# Minibinder substitutions against a MarR family regulator

Target, a MarR family winged helix-turn-helix transcriptional regulator from Alphaproteobacteria: MAPAGLSVSQFSILSLLQAYQSLKITSLAEMLSMERTTLVRALKPLQAAGWIVAGRADSGRAFDVTLSPSGDAKVAEAIPLWKSAQDAFEREVGQDRAVRIRDEILELNLGG

Starting design, a 69-residue minibinder: SEAEERLLERFKATHATIKAEYDRAVRLLEENPGSPELRRAADLAEVSQGSFMISFPEALQRIREAEAQ

Predicted structure:
């Protein structure tokens, strides 16, 4: 399934770019636990759709990837669709597993 | 900021676990592409990863707002 026409990898990339506005490819790969070649392949359709802009960093060989205005709009469209899929997920797997996933997110929020 | 760096570190650890579950589900489906059960498992793992990705920017924004005050 692909809510909003995005794979989970594509949604994850766009979500991180919304949060940070611009990231190097190496940083994206590290954050998403993706091999670099896999990430580059995932970026191509996003760039073709106009949702990201990839440019050369002035200081090196790493490219900065930036969320475009249309990419920002795509994330906003995608979020409620992914939440709707989450609701279906909770109905299928039961609340106990959904609670365990939510507890991991809660631990992330307990910072400091 | 230190709070943002700590959140990112916890994000990386949790995301790696969730992604590993998703990658495993996809691999099993590729070995049996006609299995409705494996397709459901892969879909559920995919949605689980997507749900986590919604929560991280929200947590980061809360830290940024607290630090801007």
């Amino acid at each position: 399934m692909a809510p909003a026409g995005l794979s989970v990898s594509q949604f994850s990339i766009l979500s991180l770019l919304q949060a940070y506005q611009s990231l190097k490819i190496t940083s994206l790969a590290e954050m998403l636990s993706m091999e670099r070649t896999t990430l580059v392949r995932a970026l191509k359709p996003l760039q073709a759709a106009g949702w990201i802009v990839a440019g050369r960093a002035d200081s090196g060989r790493a490219f900065d990837v930036t969320l475009s205005p249309s990419g920002d709009a795509k994330v906003a469209e995608a979020i409620p669709l992914w939440k709707s899929a989450q609701d279906a997920f909770e109905r299928e797997v039961g609340q106990d597993r959904a609670v365990r996933i939510r507890d991991e997110i809660l631990e992330l929020n307990l910072g400091g | 900021s230190e709070a943002e760096e700590r959140l990112l570190e916890r994000f990386k650890a949790t995301h790696a676990t969730i992604k590993a579950e998703y990658d495993r589900a996809v691999r099993l489906l590729e070995e049996n592409p006609g299995s409705p059960e494996l397709r459901r498992a892969a879909d559920l793992a995919e949605v689980s990863q997507g749900s986590f990705m919604i929560s991280f920017p929200e947590a980061l924004q809360r830290i940024r707002e607290a630090e801007a005050q």

The site lay mostly on target helices, taking in a stretch from Val8 to Tyr20, an edge from Glu30 to Met34, and a face from Ile79 to Glu92. The binder's first helix ran along the edge, and its second lay against the other two regions. All structures and binding outcomes here were predicted by computation, and none was measured.

## A16L and K19R

Introducing A16L and K19R together in the first helix gave a poorer predicted binder than the start. Binder position 16 only grazed target Ser33, as alanine or leucine. Binder Lys19 had rested against Ser33, whereas arginine hydrogen-bonded to the target's Leu32 backbone. Neither substitution could be blamed individually.

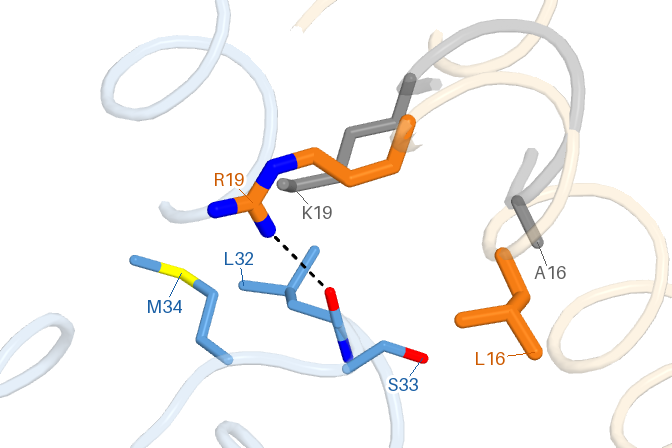
A16L and K19R beside target Leu32, Ser33 and Met34, with old side chains in gray, new ones in orange and target residues in blue. In every panel, a dashed line is a polar contact in that particular model; only those that persist from model to model count as bonds in the text.

## L60A

The second-helix substitution L60A ranked worse than the starting design. Leucine had lain against target Ala19 and Tyr20, while alanine made no lasting contact, probably being too short to cover this hydrophobic patch.

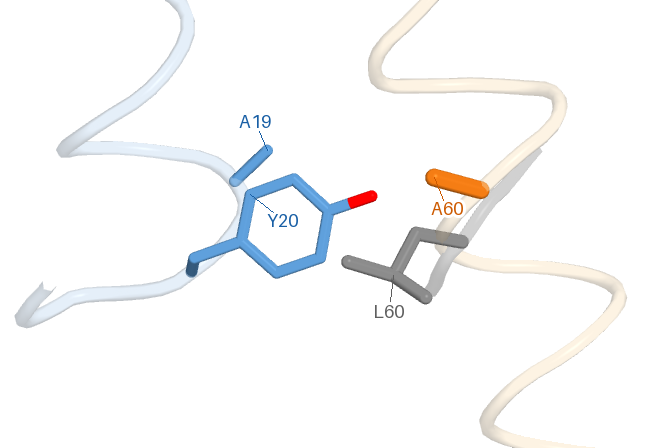
L60A with target Ala19 and Tyr20.

## R64L

R64L, a helical turn further on, was computed to be strongly unfavorable. Arginine had hydrogen-bonded to the backbone of target Ala19, which a leucine side chain cannot do, and leucine found no stable partner. Binder Phe56 gained contact with target Met31, but the lost hydrogen bond apparently mattered more.

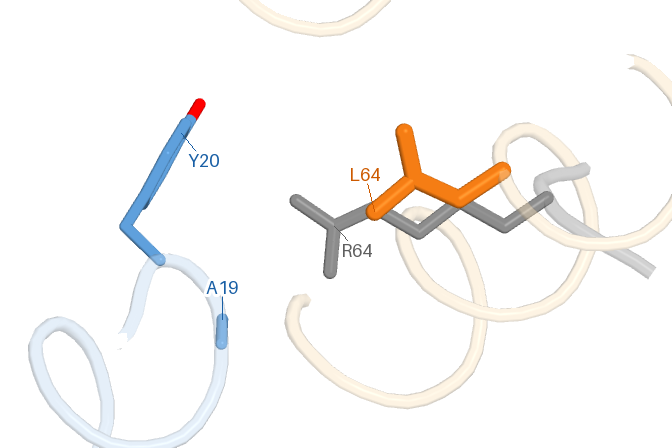
R64L near target Ala19 and Tyr20.

## S48R and P57V

With S48R and P57V in the second helix, the variant ranked better and became the current lead. Binder Ser48 had only brushed target Phe89 and Ile101; arginine packed against Ile101, though near the like-charged target Arg97. Valine at 57 kept proline's contact with target Ala19 and added Ser15. Contacts with target Met1, Leu16 and Trp82 dropped away elsewhere. Removing a proline may have steadied the helix, but the substitutions were not tested separately.

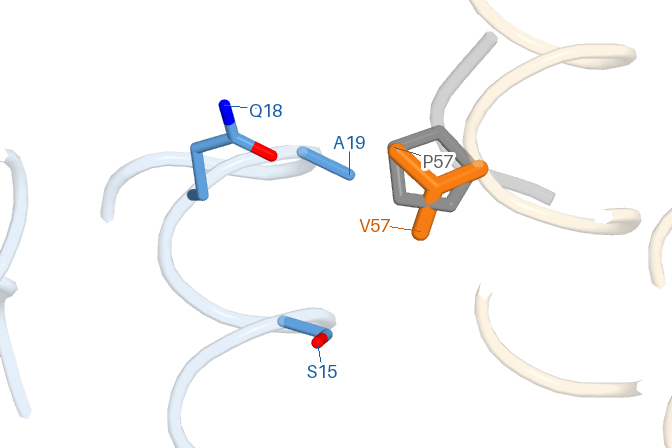
P57V with target Ser15, Gln18 and Ala19.

## S55D

S55D ranked about level with the current lead and was not kept. In the second helix, serine's packing on target Ile105 gave way to an aspartate salt bridge with target Arg102, while binder Val47 gained contact with target Ala85. The gains and loss may have cancelled.

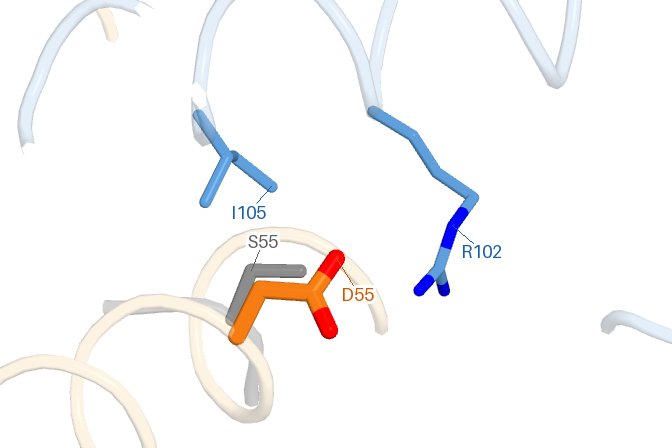
S55D beside target Arg102 and Ile105.

## K19V

K19V was inferior to the current lead by the score. In that lead, binder Lys19 hydrogen-bonded to the backbone of target Ser33 and lay along Ser33 and Met34. Valine, short and nonpolar, only skimmed target Leu32, suggesting that this loop called for reach and a hydrogen-bond donor.

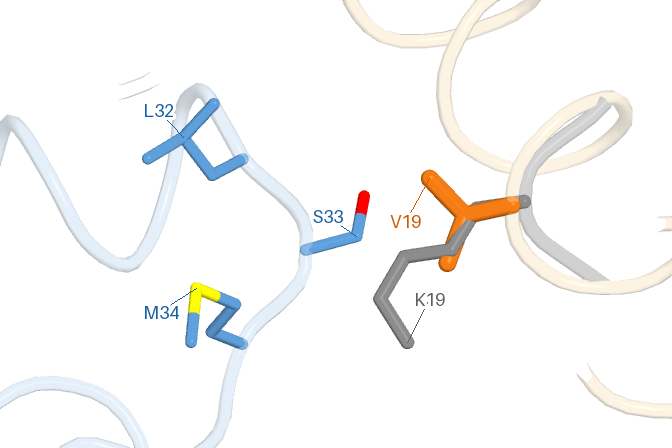
K19V with target Leu32, Ser33 and Met34.

## K19R and E58R

Pairing K19R with E58R produced a poorer predicted binder. Arginine at 19 hydrogen-bonded to target Ser9 in place of lysine's loop contacts. In the second helix, Glu58 had formed a salt bridge with target Lys83, and arginine put a like charge there instead. Either change could have hurt, despite a new contact between binder Arg40 and target Glu92.

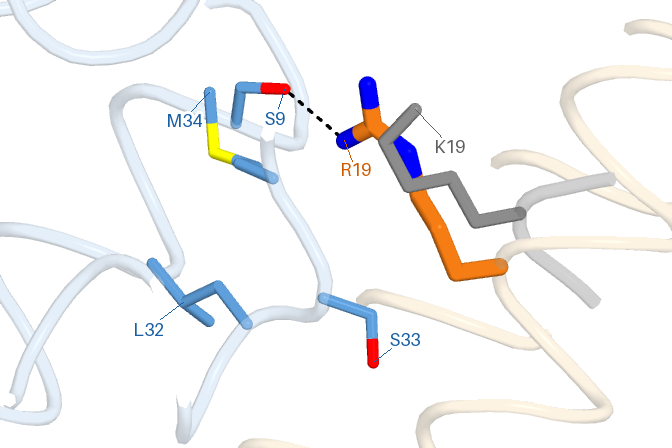
K19R among target Ser9, Leu32, Ser33 and Met34.

## G50Y

G50Y ranked below the current lead. Glycine in the second helix had scarcely contacted target Val8, Phe11 and Trp82, and tyrosine packed against the latter two. However, binder Tyr22 lost target Val8, and binder Val47 and Ser51 lost target Gln86. The bulky ring may have pushed its neighbors off the surface.

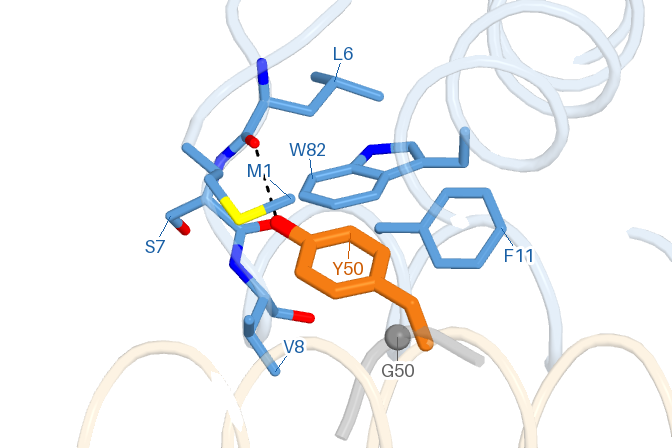
G50Y with target Val8, Phe11 and Trp82.

## K12I

The first-helix substitution K12I left the ranking essentially unchanged and was not adopted. Isoleucine preserved lysine's packing on target Met31 but gave up its salt bridge with target Glu30, and binder Phe52 lost target Ile105. That salt bridge therefore seemed dispensable.

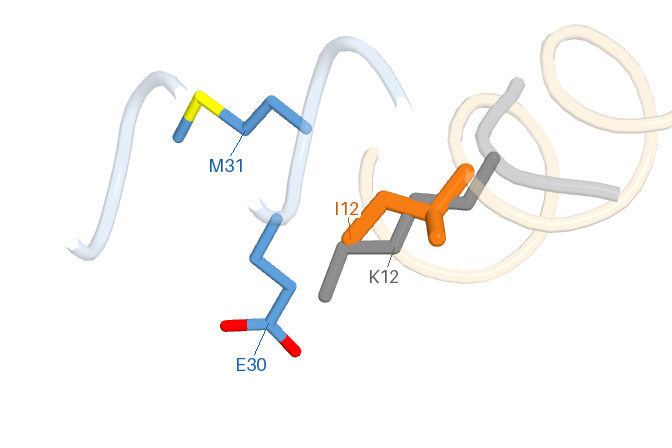
K12I beside target Glu30 and Met31.

## E58F

E58F was computed to be unfavorable. The glutamate's salt bridge with target Lys83 disappeared, and phenylalanine made no consistent contact in return. Together with the earlier arginine variant, this pointed to a preference for negative charge here.

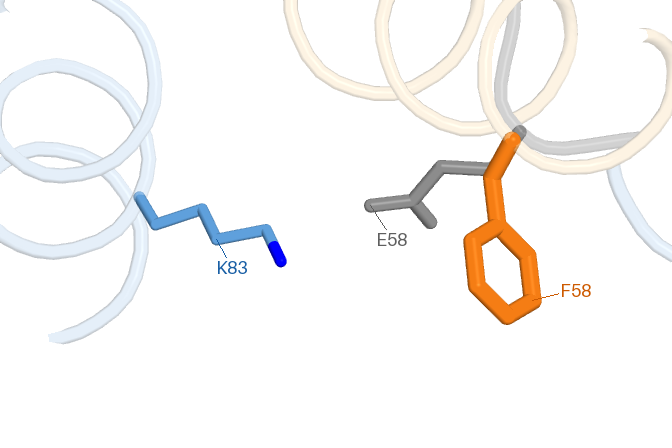
E58F near target Lys83.

## E46I

A poorer predicted binder resulted from E46I in the second helix. Glutamate had hydrogen-bonded to the backbone of target Met1 while lying against target Val8 and Trp82. Isoleucine touched Met1 and Trp82 but lost Val8 and the hydrogen bond, which its greater hydrophobicity apparently could not offset.

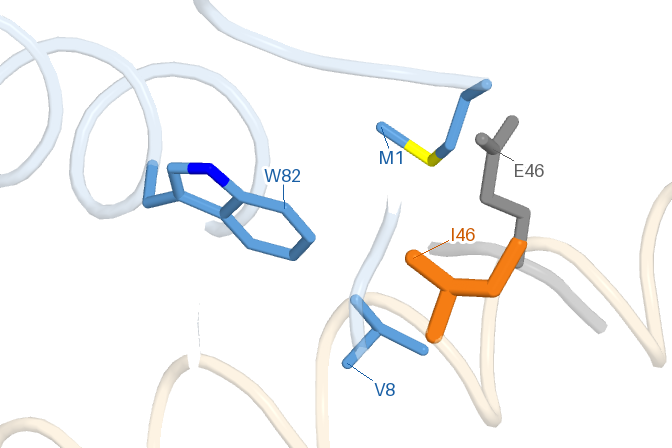
E46I with target Met1, Val8 and Trp82.

## L60F

By the score, L60F was inferior to the current lead, where binder Leu60 packed on target Tyr20. Phenylalanine reached target Ala19 as well, and contacts with target Ala85 and Trp82 appeared elsewhere. However, binder Val47 lost its packing on target Gln86, and binder Ser51 its hydrogen bond to that residue. Since alanine had also fared worse, an intermediate size seemed to fit best.

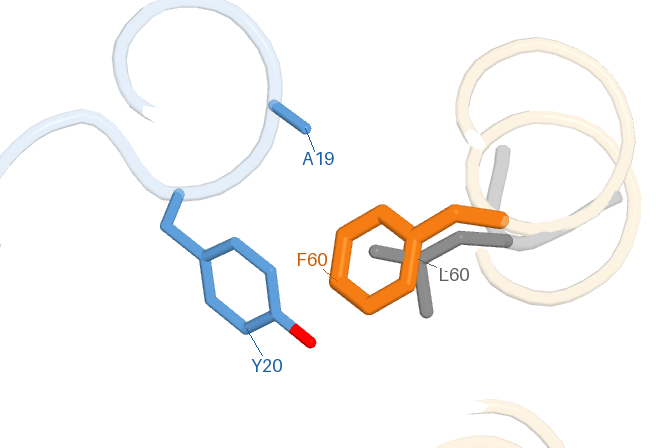
L60F against target Ala19 and Tyr20.

## K19D

K19D ranked worse than the current lead. Aspartate lost lysine's hydrogen bond and packing at target Ser33 and Met34 and only brushed target Leu32, although binder Val47 gained target Ala85. Every replacement tried at 19, including the long, positive arginine, had left Ser33, so lysine's particular fit may have mattered beyond its charge.

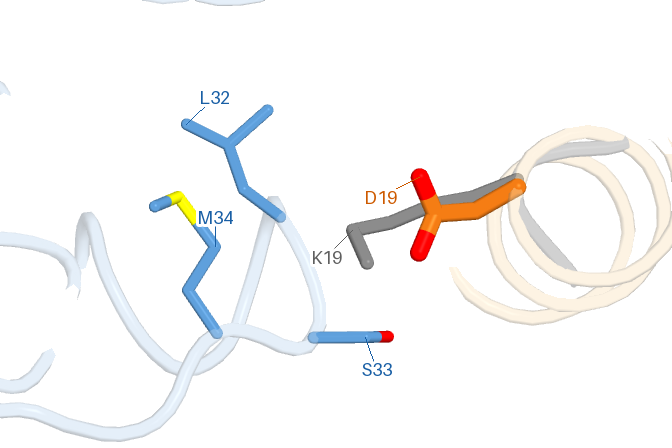
K19D with target Leu32, Ser33 and Met34.

## I18F

The computation found I18F, in the first helix, unfavorable. Isoleucine had made only glancing contact with target Ile101, and phenylalanine held none, while binder Phe52 lost target Ile105. These small differences did not clearly explain the outcome.

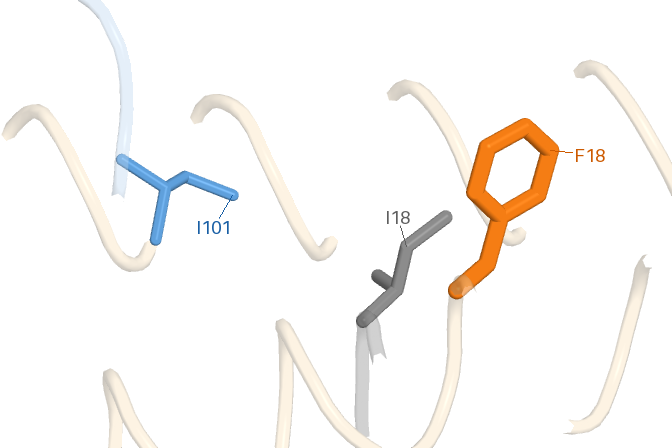
I18F near target Ile101.

## M53V

M53V gave a better predicted binder and became the current lead. From the second helix, methionine had touched target Ser12, Ser15 and Leu16, whereas valine retained only Ser12. Having fewer contacts did not explain the gain, though a compact, less flexible side chain may have seated more easily.

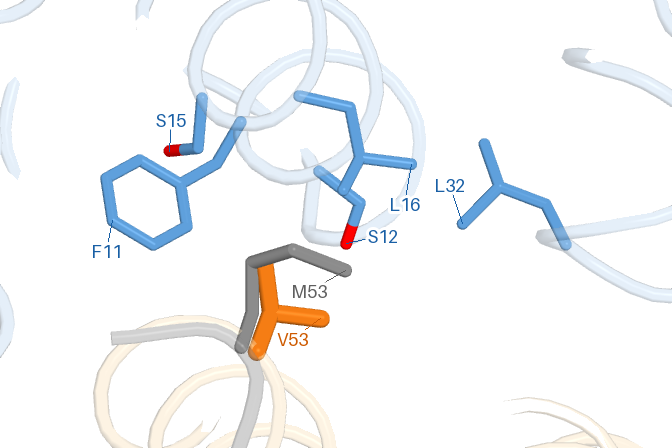
M53V among target Phe11, Ser12, Ser15, Leu16 and Leu32.

## L44R

L44R was superior by the score to the lead carrying M53V, and it was kept. Leucine and arginine both packed on target Phe89 from the second helix, so the contacts left the improvement unexplained. Arginine may have offered similar packing with a tip better suited to solvent.

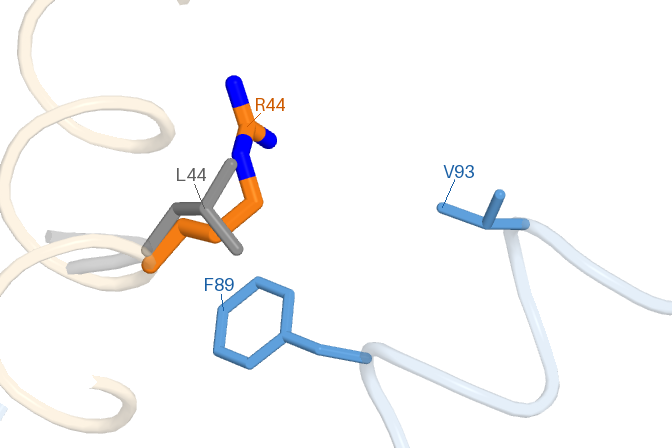
L44R with target Phe89 and Val93.

## The resulting design

The best design overall combined L44R, S48R, M53V and P57V: SEAEERLLERFKATHATIKAEYDRAVRLLEENPGSPELRRAADRAEVRQGSFVISFVEALQRIREAEAQ

It ranked far better than the start, and its interface was predicted with confidence.

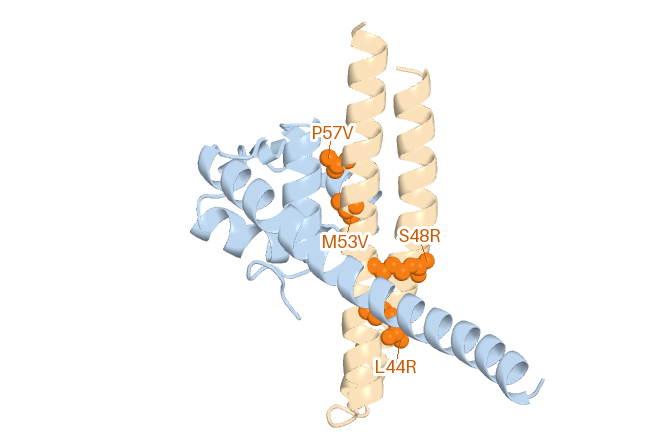
The final complex, with the target in pale blue, the binder in pale orange and side chains that differ from the start as orange spheres.

## What the predictions favored

The predictions favored hydrophobic packing along the binder's second helix, flanked by specific polar contacts. Binder Val47 covered target Met1, Ala85, Gln86 and Phe89, binder Ile54 met target Phe11, Ile79 and Lys83, and binder Phe56 met target Leu16 and Tyr20. On the first helix, Leu8 and Phe11 lay against target Met31. None of these binder positions was varied.

Among the tested positions, the models preferred compact valine at 53, facing target Ser12 and Leu16 in the final design, and medium-sized leucine at 60, facing target Tyr20. Arginine suited position 44 beside target Phe89. Valine at 57 and arginine at 48 were supported only as a pair.

The polar residues to preserve were binder Arg64 at the target's Ala19 backbone, whose replacement carried the largest predicted cost, Lys19 at target Ser33, Glu46 near target Met1 and Trp82, and Glu58 opposite target Lys83. Binder positions 12 and 55 tolerated the substitutions tried. The predictions argued against making those four polar residues hydrophobic, shortening Leu60, or placing aromatic rings at binder positions 18, 50 and 60, even where a ring added local contacts.